User: The target is the type I-E CRISPR-associated protein Cas6/Cse3/CasE from Corynebacterium.

Target sequence: MYLHHTTIPVPKNMQYSSGNRLIMSLFGQKNGQNRSEMKILWRFEEDQGKFLVQSAQPPVFYTPGMESQEVNIQAPVTGTEVEFRITINSVRRKTGRSDGHITHRQCSQYPRSDDPFDSEAIDFVRGRLSRFFTAESIQIDYQYHRVVDGKMRTRLDTVEGIGTVSDSEKLYLALIGGVGKSKSFGSGLLTIDPL

Starting minibinder sequence: MDFEEFLRAWREFRDLFLAYPALREKLIEEFPEFSAMFLKFIVHGSREERDRLRRELEEFLDRFRPESPAEVRLRNKVEFLLRVLEQYARR

Folding the sequences together gives this model.
Amino acid sequence: MYLHHTTIPVPKNMQYSSGNRLIMSLFGQKNGQNRSEMKILWRFEEDQGKFLVQSAQPPVFYTPGMESQEVNIQAPVTGTEVEFRITINSVRRKTGRSDGHITHRQCSQYPRSDDPFDSEAIDFVRGRLSRFFTAESIQIDYQYHRVVDGKMRTRLDTVEGIGTVSDSEKLYLALIGGVGKSKSFGSGLLTIDPL
Amino acid sequence: MDFEEFLRAWREFRDLFLAYPALREKLIEEFPEFSAMFLKFIVHGSREERDRLRRELEEFLDRFRPESPAEVRLRNKVEFLLRVLEQYARR
């Protein structure tokens, strides 16, 4: 499938949480087109100060330093070793009970750690990718989290690693459609490069 | 780019990075390209080539003291490359 990869320099003083609004403005929703038809997946590239966006169509508006290219999304055959990079949302919604009322709270799937090789975080990521990868070496590159009123609203881990393709067809679907939930928060865009 | 050409390019990057702290933020933006080449030579290279890459990365870590969050992440990426080297040494 042909899609577009666009890099967008992050404006000065922009918060990660405003990324979706910026991206949707630049990709302009047309009459009759919904978000799922746009196929927007994105993530923050911290070291480059840019958003990386995958989309069905190129941007409608261009700002200085934006670059966009058409890419043919393909999955390597089973057994191929690849490097990969992805931002994954690790927040889940817990349902509880208090005084006969149902309550909801957000919590991380694993403890916070400053260790880029934390085994619980790595095991979580490995599990998320296991339908199409065997991920063997994983490093946590960047972590973002946001807490509002004592609730964790967002926790995003950007990870990179090496994987061996175990299911090329499922990998293809993951490359096009993303991995997991919270895509409007900049998670689920999987990118790969054959080694 | 062949292995010797890559090592020459890496050493130029390293020397600039260590000598000029003011350039580090810009140089960090270029590191993904070096990381990708390290991984390709680790996966496909000879035992001797892997040993030379290990020495390059270990020497860099010995001389580099992170002073910013971005520099800490760079150090972690170099540690990741060393872990991949260790993985491939056992194959």

Advisor: Every structure and change in binding discussed here is a prediction, not a measurement.

User: The binder's His44 rests against the target's Leu195 and hydrogen-bonds to its backbone. Is His44→Val harmful or helpful?

Advisor: Very harmful, the predictions suggest. The variant finds no reliable binding position, perhaps because valine is short and its side chain cannot make that hydrogen bond. The starting design remains the template, the best design so far, on which each round builds.

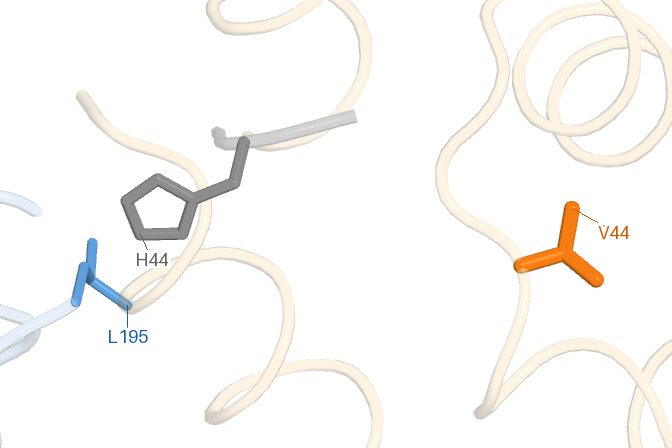
His44→Val laid onto the earlier design's pose, with the old side chain gray, the new one orange and the target's Leu195 blue. In every panel, a dashed line is a polar contact in that particular model; the description keeps to bonds found in a majority of the models.

User: Binder Tyr88 hydrogen-bonds to target Glu81. Does the Tyr88→Arg variant lose affinity?

Advisor: No, it gains predicted affinity and becomes the template. Arg88 forms salt bridges with target Glu81 and Glu136, although binder Gln87 loses its hydrogen bond to the latter. A positive charge plausibly suits this acidic pair.

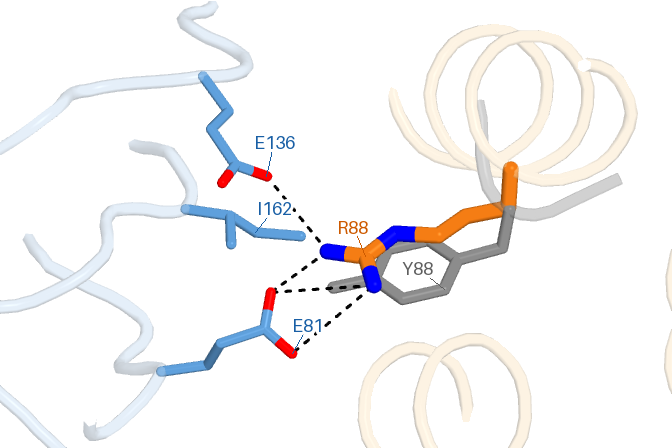
Tyr88→Arg with target Glu81, Glu136 and Ile162.

User: Binder Phe80 lies against target Phe117, Ser137, Ile138, Gln139 and Gly161. Would Phe80→Met, together with His44→Leu at the Leu195 contact, help or hurt?

Advisor: Hurt, and badly, in the models. Leu44 makes no lasting contact, while Met80 touches only target Ser137, Gln139 and Glu160. Both sites appear to loosen, so neither mutation can take the blame alone.

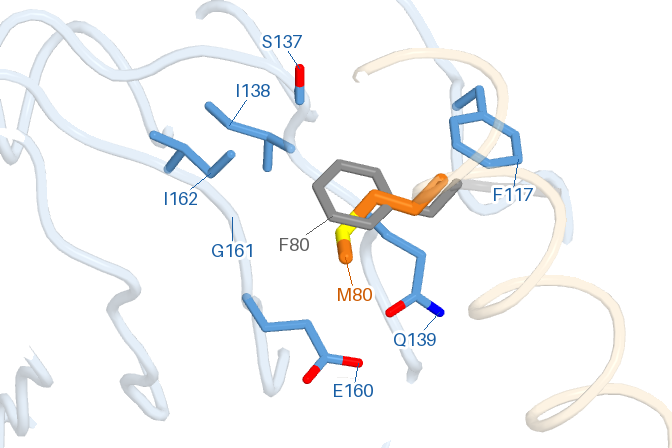
Phe80→Met with target Phe117, Ser137, Ile138, Gln139 and Glu160.

User: Binder Ala89 has no stable contact with the target. Relative to the template, would Ala89→Glu be expected to raise or lower binding?

Advisor: Neither; binding is likely about unchanged. Glutamate does not engage the target either, and the template keeps alanine.

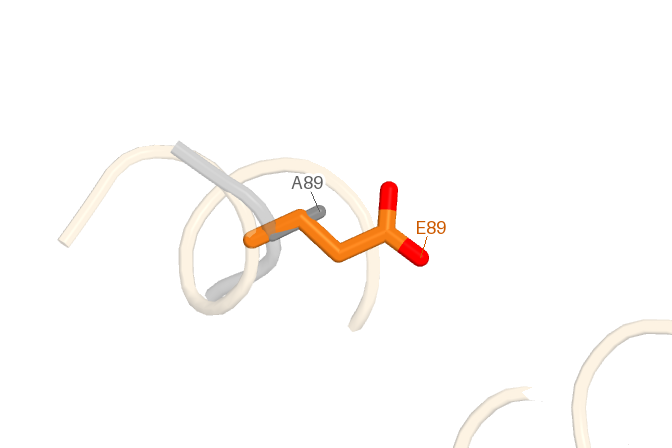
Ala89→Glu, with no target residue near enough to draw.

User: Binder Val84, on helix 4, sits against target Ile162. What happens to affinity with Val84→Leu?

Advisor: Predicted affinity falls. Leucine keeps that contact and adds target Ser137, but packing shifts elsewhere, with binder Lys40 leaving target Leu195. The larger side chain may disturb how the binder seats.

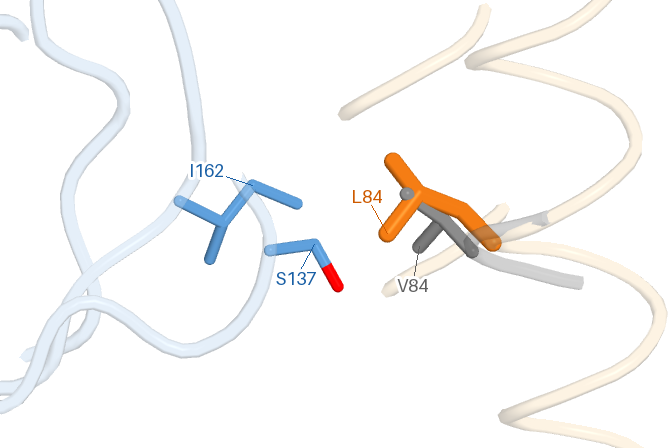
Val84→Leu with target Ser137 and Ile162.

User: Binder Ser35 makes no lasting contact, and Glu79 leans on target Phe117. Were the binder to carry Ser35→Lys and Glu79→Ile, how would it fare?

Advisor: Likely better than the template, and both mutations carry forward. Lys35 forms a salt bridge with target Glu160, while Ile79 offers Phe117 a nonpolar neighbour in place of a charge. Either or both could account for the gain.

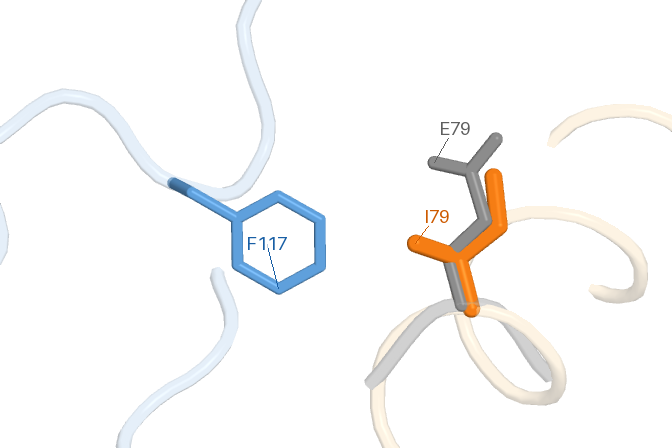
Glu79→Ile with target Phe117.

User: Binder Ala36, on helix 2, only grazes target Glu83. Is Ala36→Ser harmful or helpful?

Advisor: Helpful, according to the prediction, so Ser36 joins the template. It hydrogen-bonds to Glu83, and binder Glu29 gains a backbone hydrogen bond to target Gln48. The hydroxyl probably gives the carboxylate a partner while adding little bulk.

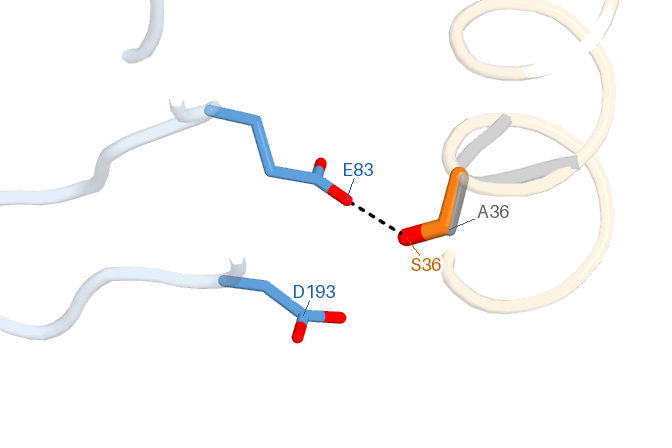
Ala36→Ser with target Glu83 and Asp193.

User: Binder Leu53, on helix 3, lies outside the interface. Does the Leu53→Ile variant lose affinity?

Advisor: No, computed affinity is roughly preserved, and the template stands. Ile53 also stays clear of the target. The new Glu29 hydrogen bond disappears, as does a salt bridge from binder Glu25 to target Lys12, suggesting that neither is essential.

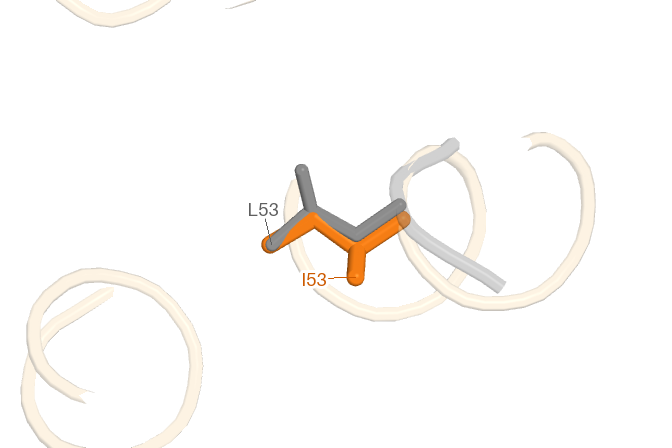
Leu53→Ile, with no target residue within drawing range.

User: Binder Asn76 nestles against target Pro116. Would Asn76→Leu help or hurt the interaction?

Advisor: Hurt, by a large predicted margin. Leucine still touches Pro116, and the contacts lost elsewhere are mostly those shed harmlessly in the previous round. The contacts do not explain a drop this large.

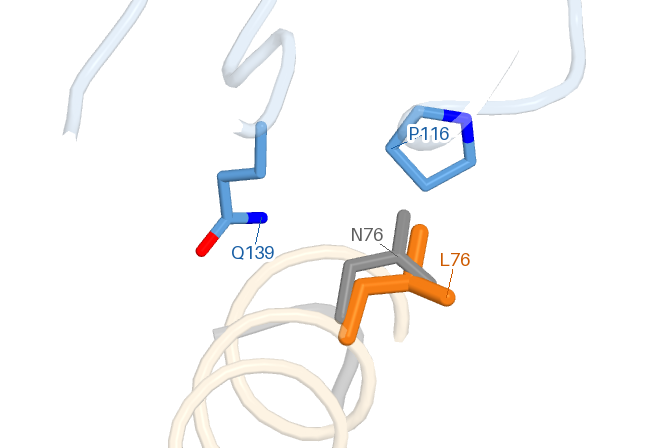
Asn76→Leu with target Pro116 and Gln139.

User: Binder Asn76 meets target Pro116, and Phe80 covers the patch around target Ile138. Would Asn76→Trp with Phe80→Arg be expected to raise or lower binding?

Advisor: Lower it sharply, most likely. Trp76 touches target Pro116 and Phe117 and makes a backbone hydrogen bond to Gln139. Arg80 forms salt bridges with target Glu83 and Glu160 but leaves Phe117, Ile138 and Gly161. The new bonds may not repay the lost packing, though the bulky tryptophan could also be responsible.

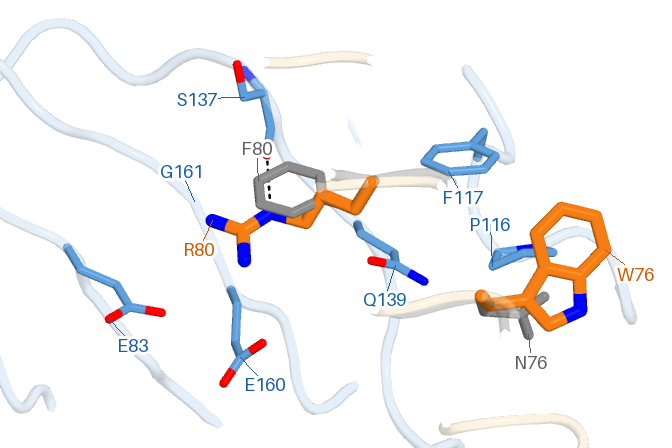
Phe80→Arg and Asn76→Trp with target Glu83, Pro116, Phe117, Gln139 and Glu160.

User: At that same patch, what happens to affinity when Phe80→Ile alone is introduced into the binder?

Advisor: Modelled affinity falls. Ile80 retains target Phe117, Ser137 and Gln139 but misses Ile138 and Gly161. A shorter side chain that branches close to the backbone probably fills the site less well.

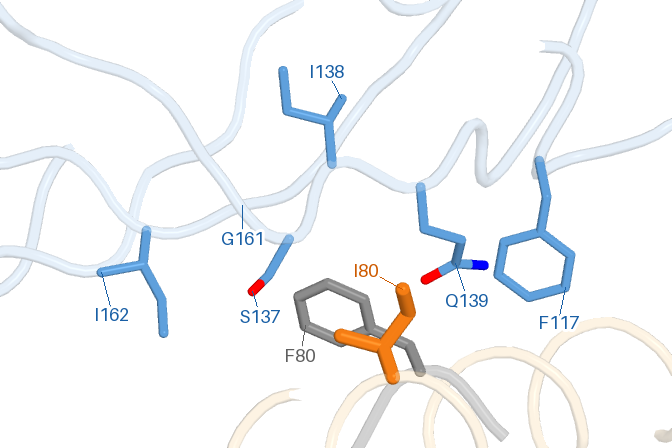
Phe80→Ile with target Phe117, Ser137, Ile138, Gln139 and Gly161.

User: Binder Glu29 touches target Gln48 and makes a backbone hydrogen bond to it, while binder Arg83 lies against target Phe117. How would a binder carrying Glu29→Asp and Arg83→Met fare?

Advisor: Likely worse than the template. Both new residues keep their neighbours, but the hydrogen bond goes, along with a salt bridge from binder Lys77 to target Asp47. Arginine may suit the aromatic ring better than methionine does, but this round cannot separate the mutations.

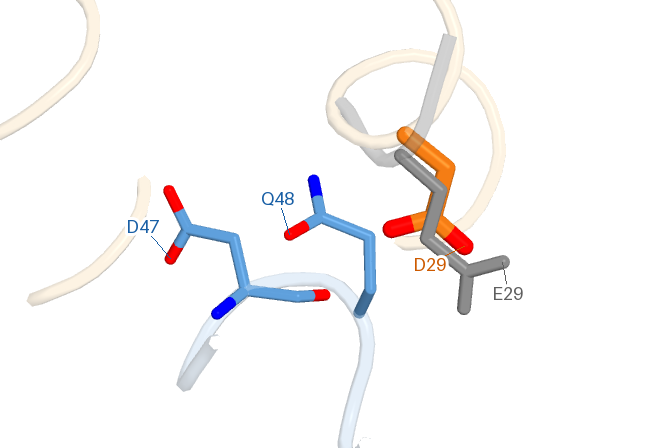
Glu29→Asp with target Asp47 and Gln48.

User: Binder Arg73 forms a salt bridge with target Asp47 and contacts Glu46 and Asp141. Is Arg73→Asn harmful or helpful?

Advisor: Harmful, going by the prediction. Asn73 hydrogen-bonds to Asp141, but the salt bridge is gone, and binder Ile28 also leaves Asp47. This acidic cluster seems to prefer a long, positive side chain.

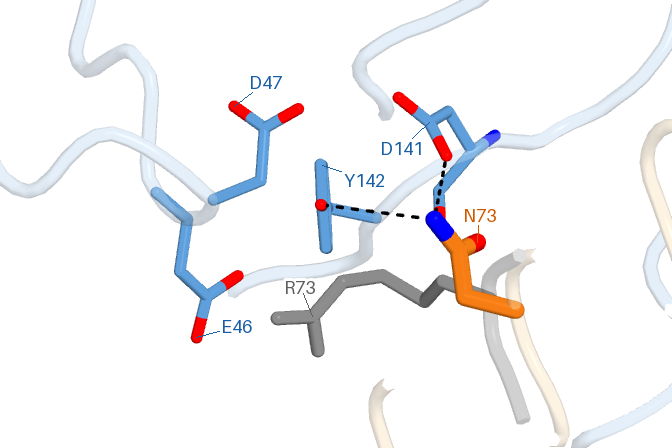
Arg73→Asn with target Glu46, Asp47, Asp141 and Tyr142.

User: Binder Gln87 hydrogen-bonds to target Ser137. Does the Gln87→Arg variant lose affinity?

Advisor: No, predicted affinity is about the same, and Gln87 stays. Arginine trades the hydrogen bond for packing and a salt bridge with target Glu136. Binder Arg88 and Arg91 already pair with that glutamate, so another charge may add little.

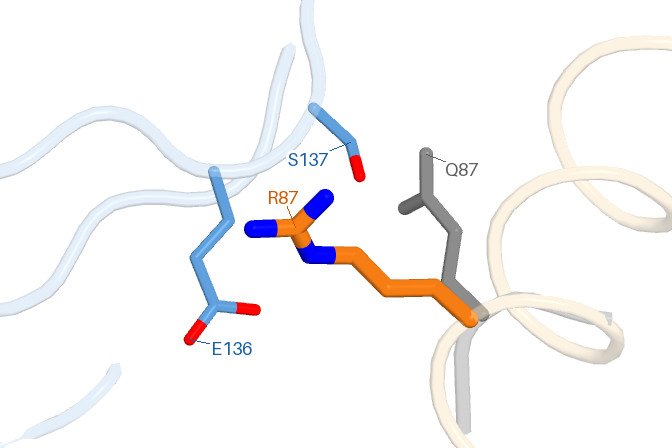
Gln87→Arg with target Glu136 and Ser137.

User: Binder Glu29 meets target Gln48, and binder Arg88 bridges target Glu81 and Glu136. Would Glu29→Arg with Arg88→Trp help or hurt?

Advisor: Neither, really, as modelled, so the template is unchanged. Arg29 keeps both the packing and the backbone hydrogen bond. Trp88 gives up the salt bridges and lies against target Glu81 and Ile162. Its broad ring may substitute for charge pairing, or the two mutations may offset each other.

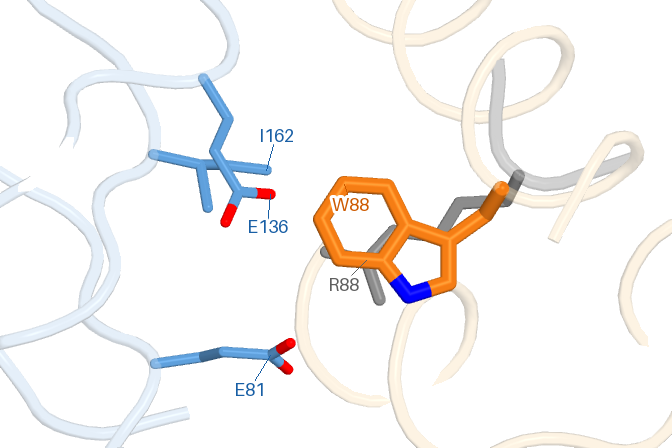
Arg88→Trp with target Glu81, Glu136 and Ile162.

User: Binder Pro32 just brushes target Gln48, and Phe80 occupies the patch around target Ile138. Would Pro32→Ala with Phe80→Leu be expected to raise or lower binding?

Advisor: Neither; binding likely stays level, and the pair is not adopted. Ala32 makes no stable contact, while Leu80 reaches target Phe117, Ser137, Ile138, Gln139 and Glu160. Keeping Ile138 may distinguish leucine from isoleucine, though Ala32 could also contribute.

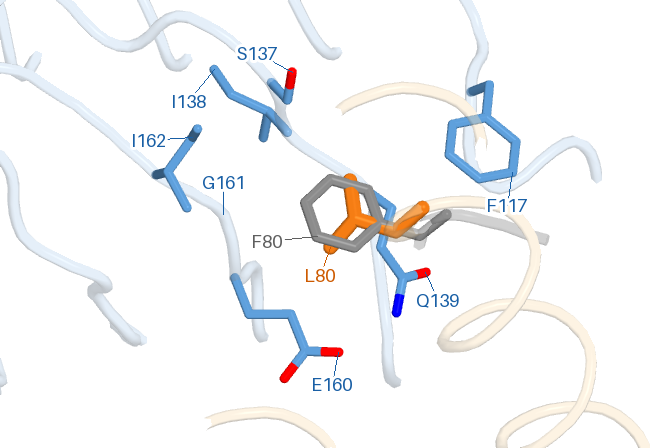
Phe80→Leu with target Phe117, Ser137, Ile138, Gln139 and Glu160.

User: Binder Phe80 and Arg83 both touch target Phe117. What happens to affinity with Phe80→Tyr and Arg83→Val?

Advisor: Computed affinity falls. Tyr80 hydrogen-bonds to the backbone of target Ser137 but loses Ile138 and Gly161, and Val83 scarcely reaches Phe117. Poorer packing at either position could be the cause.

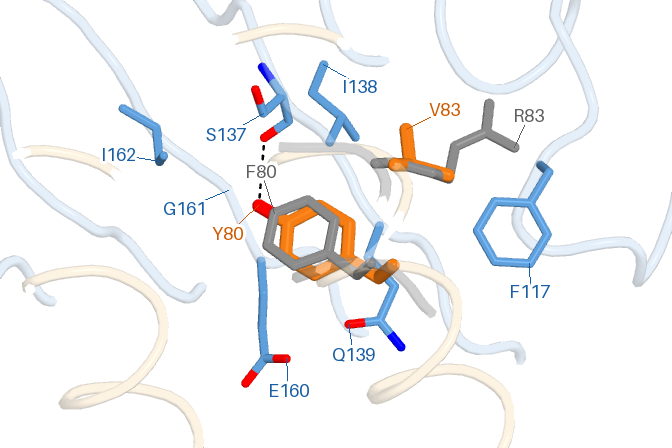
Phe80→Tyr and Arg83→Val with target Phe117, Ser137, Ile138, Gln139 and Gly161.

User: Binder Arg73 sits among target Glu46, Asp47 and Asp141. Were the binder to carry Arg73→Glu, how would it fare?

Advisor: Likely far worse than the template. Glu73 loses those partners and only skims target Gln139. Repulsion from the acidic cluster would explain why a negative charge costs more than neutral asparagine.

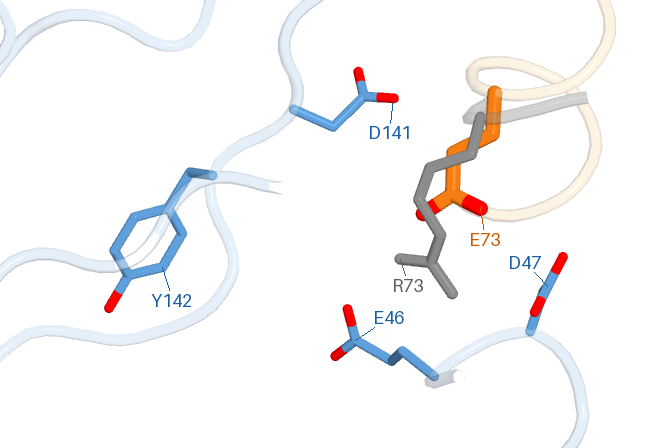
Arg73→Glu with target Glu46, Asp47, Asp141 and Tyr142.

User: Which design is best overall?

Advisor: The template carrying Ser35→Lys, Ala36→Ser, Glu79→Ile and Tyr88→Arg. It is predicted to bind far better than the starting design, with a confidently modelled interface.

Final sequence: MDFEEFLRAWREFRDLFLAYPALREKLIEEFPEFKSMFLKFIVHGSREERDRLRRELEEFLDRFRPESPAEVRLRNKVIFLLRVLEQRARR

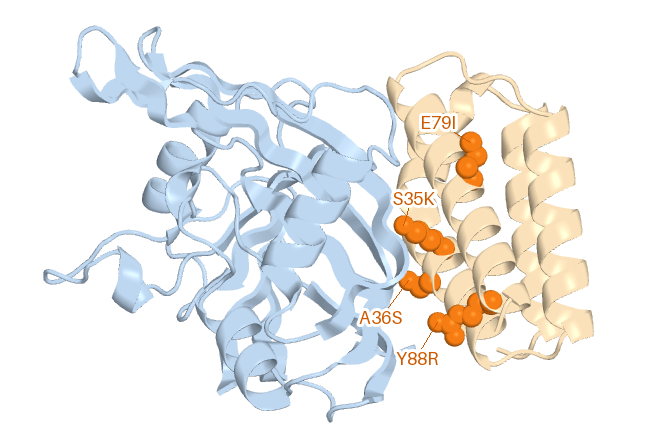
The final complex, with the target pale blue, the binder pale orange and the side chains that differ from the start as orange spheres.

User: What does this target want from a binder?

Advisor: The predictions favor close nonpolar packing combined with partners for the target's acidic residues, supplied mainly by binder helices 2 and 4. Position 80 prefers a hydrophobic side chain that reaches target Ile138: phenylalanine, or perhaps leucine, which is tolerated alongside Ala32. Nearby, valine does better than leucine at 84, and asparagine far better than leucine at 76. His44 is worth keeping against target Leu195, and probably Arg83 against target Phe117.

For the acidic surface, they favor binder Arg73 at target Asp47, Ser36 at Glu83, and Arg88 between Glu81 and Glu136, although Trp88 does about as well when paired with Arg29. Binder Lys35 at target Glu160 and Ile79 at Phe117 help as a pair.

The models argue against removing or reversing the charge at 73, putting valine at 44, and placing isoleucine at 80. Methionine, arginine and tyrosine at 80 also fare poorly, though each comes with a second mutation. Changes at 53 and 89, outside the interface, make little difference, and an extra salt bridge or hydrogen bond does not guarantee better predicted binding.